The binder covered a patch of beta sheet and the edge of a neighbouring helix on a Roadblock/LAMTOR2 domain-containing protein from Caballeronia. This surface offered hydrophobic side chains and exposed backbone, bordered by charged and polar residues.

The target sequence was: MTINSEVASEPQESPPESLRTLAAHLERALDAGRNVVLMRRDAESFSVCLGNPENEDDKLKSLGTLTASTVNEILESTRAGANRLSVGDEEYRFFRSFTQIDNVGAVVFAPA

The starting minibinder, 90 residues long, was: PSEEEILEIIRKAFKKADEFFKKNPNLAKKFADAAMDIFKKLKLSRETLEKILDLGNRLFLHFGPDMSEEFKKYYIKVLKFLKKEVEEAN

All structures and outcomes described here were computed, so they are plausible predictions that no experiment has checked.

The binder's third helix made most of the initial contacts. Its N57 hydrogen-bonded to the backbone of target F98, its R58 formed a salt bridge with target E76, and its F60 and L61 rested on the sheet. Each step applied swaps to the working design, the best binder up to that point.

In step 1, the predicted outcome of D54->M + R58->N + I76->Q was a large loss of binding. The swaps removed the charge that paired with target E76 and the isoleucine that lay against target N103. No reliable bound arrangement emerged, and the damage could not be assigned to one swap.

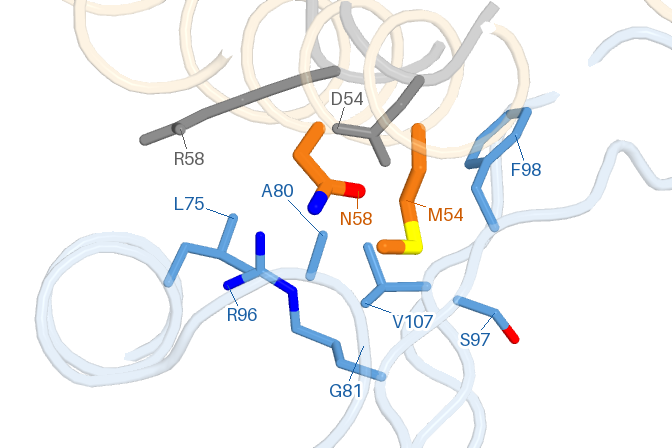
R58->N and D54->M are shown near target R96 and F98, with old side chains gray, new ones orange and target residues blue. Here and below, any dashes link polar atoms that lie close in one sampled model; the text goes by what most predictions agree on, which may be fewer bonds.

With N57->T + K72->E in step 2, the binder was expected to bind far less tightly, and it could not be placed with confidence. Binder K72 had only grazed target N103, so the likelier cause was threonine's inability to reproduce asparagine's hydrogen bond to target F98.

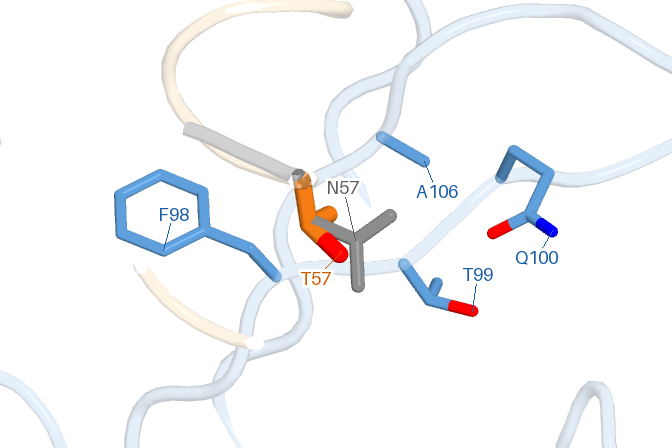
N57->T is laid onto the earlier pose beside target F98 and T99.

In step 3, S45->K + R46->K improved predicted binding and was carried forward. Neither position, at the start of the third helix, touched the target steadily before or after. Binder D54 gained a hydrogen bond to the backbone of target F98, suggesting an indirect effect.

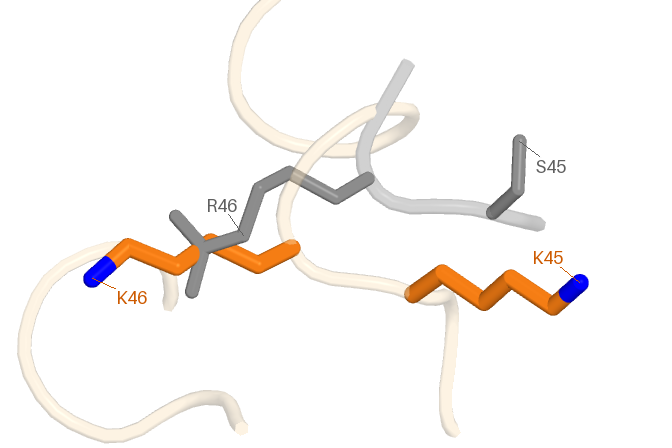
S45->K + R46->K is shown with no target residue close enough to draw.

By the model's reckoning, G56->K + P65->L made a stronger binder in step 4, and it became the working design. Binder position 56 stayed off the interface. Proline 65 had touched only target R40, whereas leucine also reached target D42 and A43, a broader contact that may explain the gain.

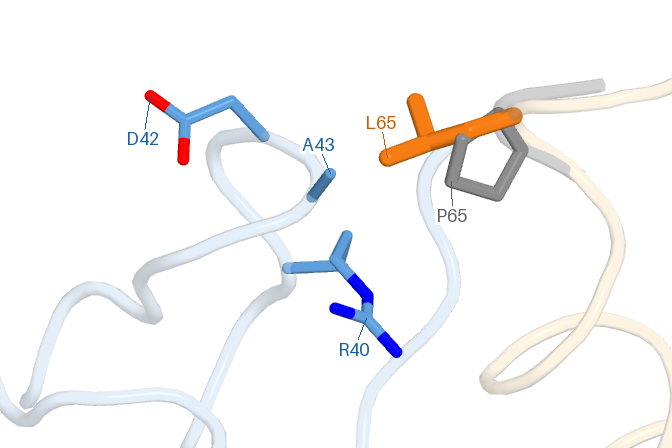
P65->L is shown beside target R40, D42 and A43.

Predicted binding after N57->Q + F60->N + L65->A, in step 5, was far worse. Glutamine lost the hydrogen bond to target F98, asparagine gave up the ring's packing across target Q100, N103, V104 and G105, and alanine scarcely reached target R40. The binder also shifted, plausibly because several supports weakened together.

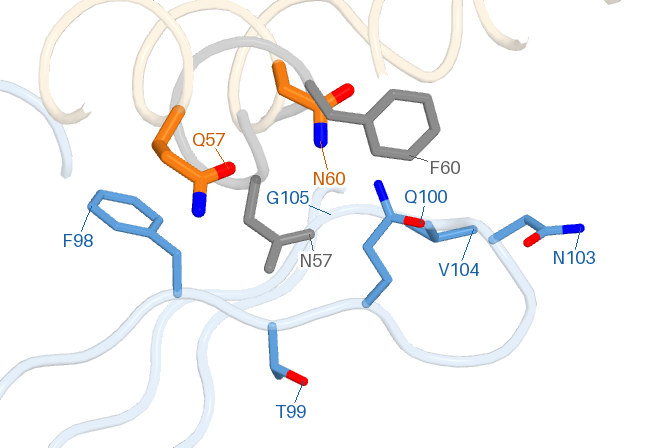
F60->N and N57->Q are shown near target F98, Q100 and G105.

In step 6, the computed result of E3->M + N57->H + L61->V was a large loss, with no dependable pose. Binder L61 had nestled among target F46, F98, G105, A106 and V107. Valine was probably too short for that site, although replacing the hydrogen-bonding asparagine could have mattered as much.

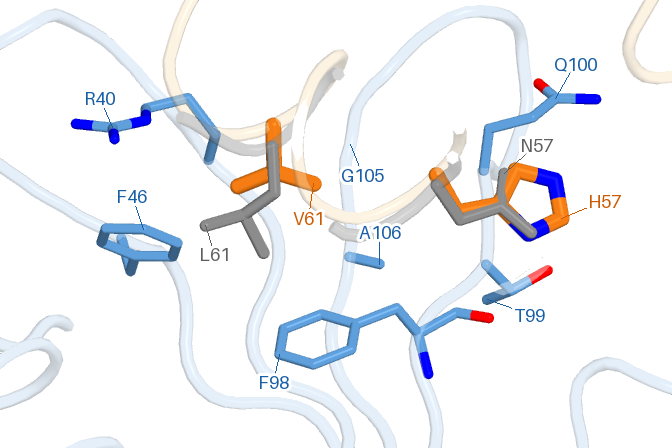
L61->V and N57->H are laid onto the earlier pose near target F46 and F98.

With F60->M + H62->L in step 7, much weaker binding was expected. Leucine packed against target F46, N72 and L75, making more contact than histidine had. Methionine, however, only brushed target N103, so losing the aromatic ring at binder position 60 seemed the likelier cause.

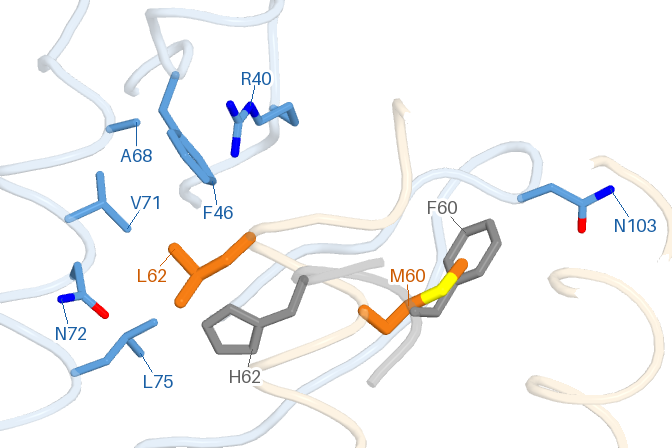
H62->L and F60->M are shown near target F46, L75 and N103.

Introduced in step 8, N57->Q + R58->Y impaired predicted binding. Glutamine, one carbon longer than asparagine, again touched target F98 without bonding to its backbone. Tyrosine lost arginine's packing against the same residue, and binder D54 lost its hydrogen bond there too.

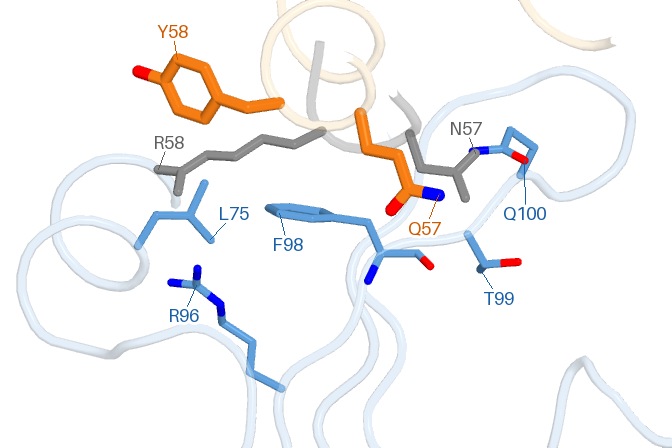
N57->Q + R58->Y is shown near target R96 and F98.

In step 9, the model judged the H62->Y variant a stronger binder, and it became the working design. Histidine had only skimmed the target, whereas tyrosine packed against target F46, A68 and N72 and hydrogen-bonded to the backbone of the latter two. Its longer, hydroxyl-tipped ring apparently bridged sheet and helix. Elsewhere, binder D54 and N57 lost their hydrogen bonds to target F98, and D54 paired with target R96.

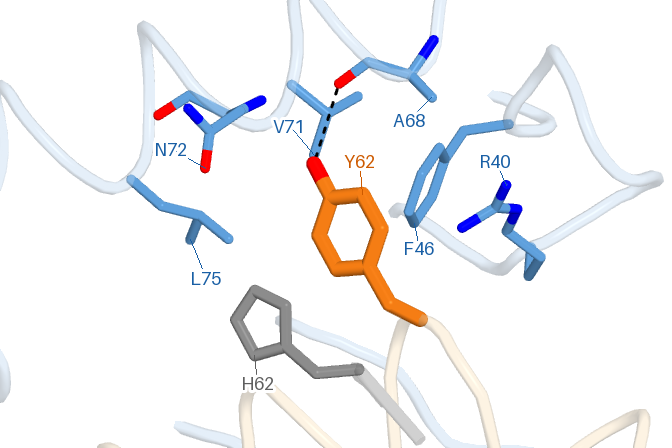
H62->Y is shown beside target F46, A68 and N72.

After P1->M + L61->F + Y62->L in step 10, modelled binding fell far below that of the working design. Binder position 1 made no lasting contact, and phenylalanine still occupied the hydrophobic site, but leucine 62 lost tyrosine's packing and hydrogen bonds. Either that loss or the extra bulk at binder position 61 could have been responsible.

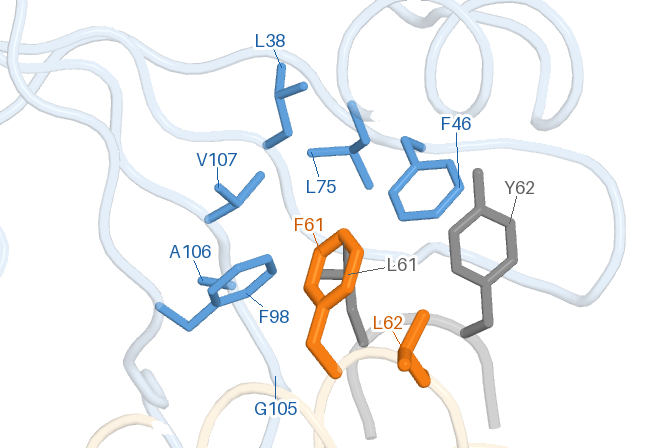
L61->F and Y62->L are shown near target F46, L75 and F98.

The predicted outcome of E3->I + F60->L + K80->I, in step 11, was a large loss. The isoleucines gave up a hydrogen bond to target N72 and a faint contact with target Q100. Leucine kept phenylalanine's neighbours, target Q100 and G105, so the contacts explained little, though a flat ring may have fitted them better.

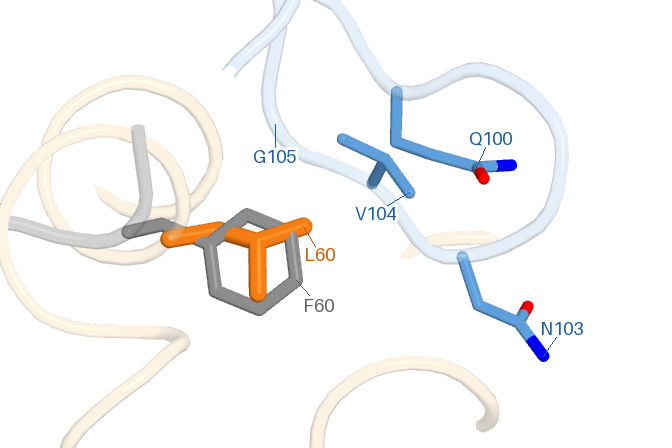
F60->L is shown beside target Q100 and G105.

With E3->M alone in step 12, the binder was expected to bind about as tightly, and the swap was set aside. Glutamate's hydrogen bond to target N72 vanished, while binder D54 and N57 regained theirs to target F98, perhaps in compensation.

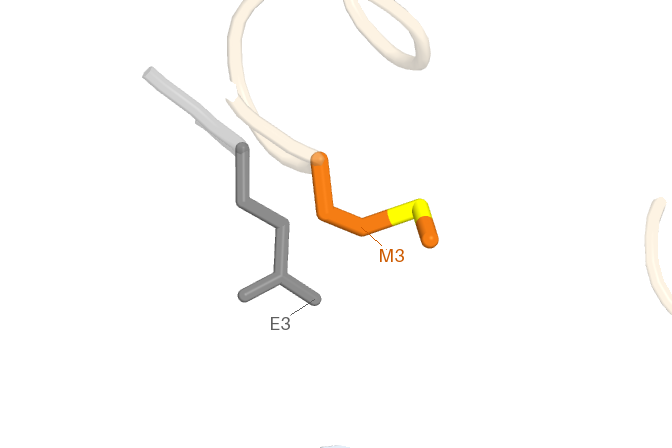
E3->M is shown with the old binder laid onto the new pose and no target residue nearby.

In step 13, E3->M + F20->Q + N26->G left predicted binding essentially unchanged and was not kept. Methionine lightly touched target N72 and E76, while binder positions 20 and 26, in the first helix and a loop, stayed off the interface.

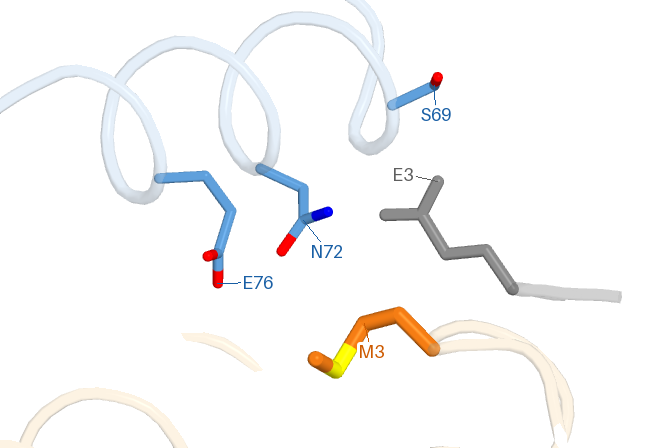
E3->M is shown near target S69, N72 and E76.

The model rated F31->I + D66->E, in step 14, about as good as the working design, which was retained. Neither position, in the binder's second and third helices respectively, engaged the target before or after, consistent with this tolerance.

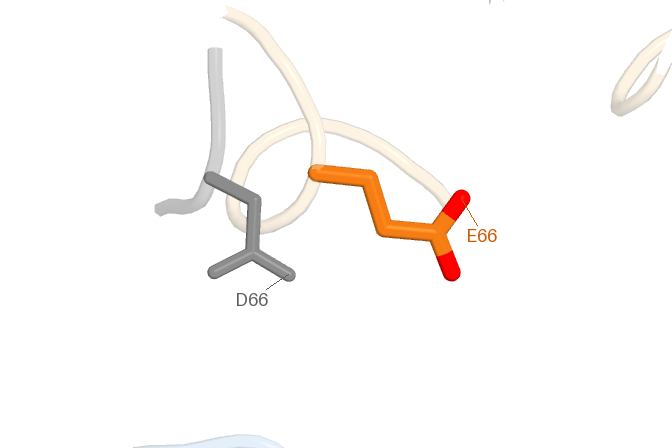
D66->E is shown with no target residue in range.

Predicted binding after Y62->P in step 15 was far worse, and no credible complex formed. Proline removed the aromatic side chain and, lacking a backbone amide hydrogen, probably distorted the binding helix next to binder F60 and L61.

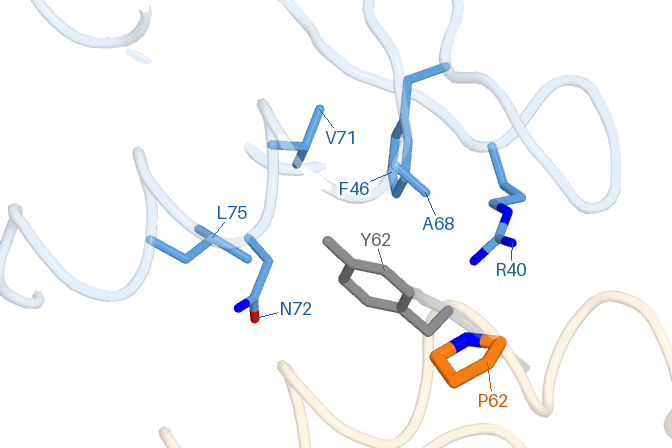
Y62->P is laid onto the earlier pose near target F46, A68 and N72.

In step 16, the computed result of E3->M + D66->E + E85->Q was a gain, and all three swaps were kept. None of the new side chains held the target, although binder D54 and N57 again hydrogen-bonded to target F98. Those bonds had also returned in steps 12 and 14 without benefit, so the cause remained unclear.

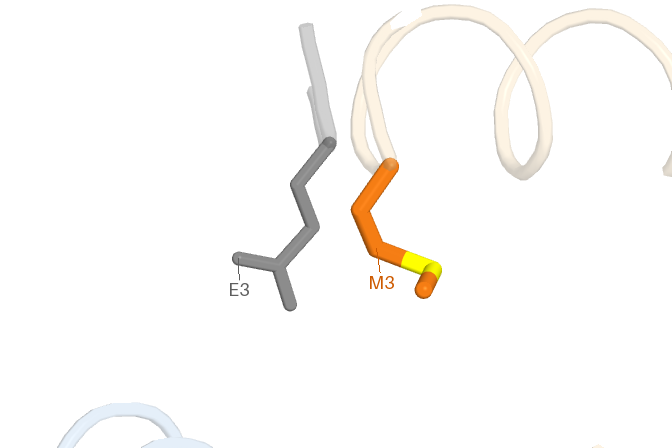
E3->M is shown with the old binder overlaid on the new pose and no target residue in range.

With D54->V + L65->D in step 17, the binder was expected to bind far less tightly. Valine lost the hydrogen bond and packing at target F98. Aspartate surrendered leucine's packing against target R40 and D42, and its negative charge may have been repelled by the latter.

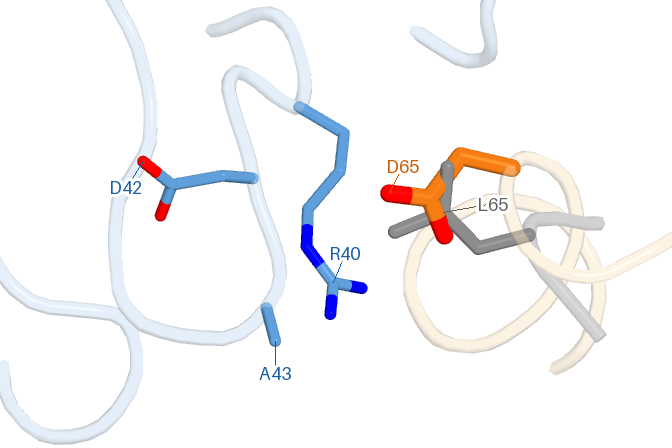
L65->D is shown beside target R40, D42 and A43.

In step 18, F20->Q + N26->G + M36->K improved predicted binding and was adopted. None of these positions touched the target steadily, so contacts offered no explanation. The first two swaps had been part of a neutral set in step 13, but the different background prevented crediting M36->K alone.

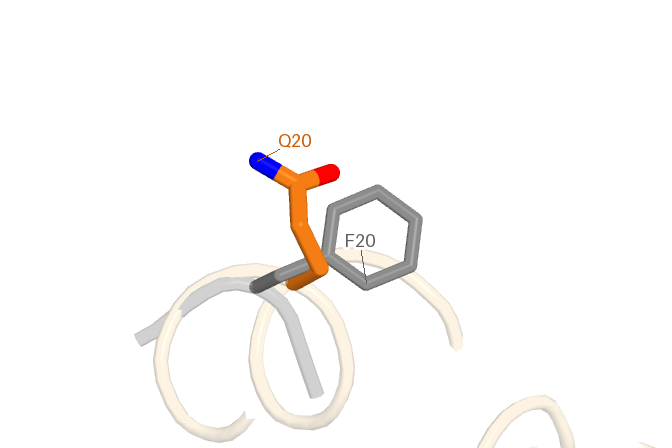
F20->Q is shown with no target residue close enough to draw.

This design was the best overall, with a confidently modelled interface and far better predicted binding than the start. It carried the swaps of steps 3, 4, 9, 16 and 18.

Its sequence was: PSMEEILEIIRKAFKKADEQFKKNPGLAKKFADAAKDIFKKLKLKKETLEKILDLKNRLFLYFGLEMSEEFKKYYIKVLKFLKKQVEEAN

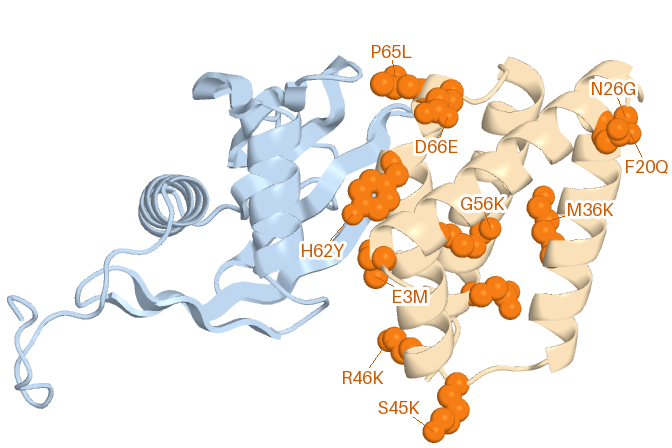
The final complex is shown with the target pale blue, the binder pale orange and side chains that differ from the start as orange spheres.

The predictions favored a binder that laid one helix across the target's sheet. At one end, the short polar side chains of binder D54 and N57 hydrogen-bonded to the backbone of target F98, while binder R58 packed against it. Further along, the binder did best with phenylalanine at 60, leucine at 61 in the hydrophobic site around target F46 and F98, tyrosine at 62, and leucine at 65 against target R40 and D42. Tyrosine was the only gain isolated by a single swap, although it finally rested on target L75 without its earlier hydrogen bonds. From the fourth helix, binder I76 touched target N103 and binder K83 formed a salt bridge with target E54.

The predictions disfavored proline at binder position 62. They also disfavored variants that replaced binder D54, N57, R58, F60 or L61, or put alanine or aspartate at 65, though each of those swaps was tested only alongside others.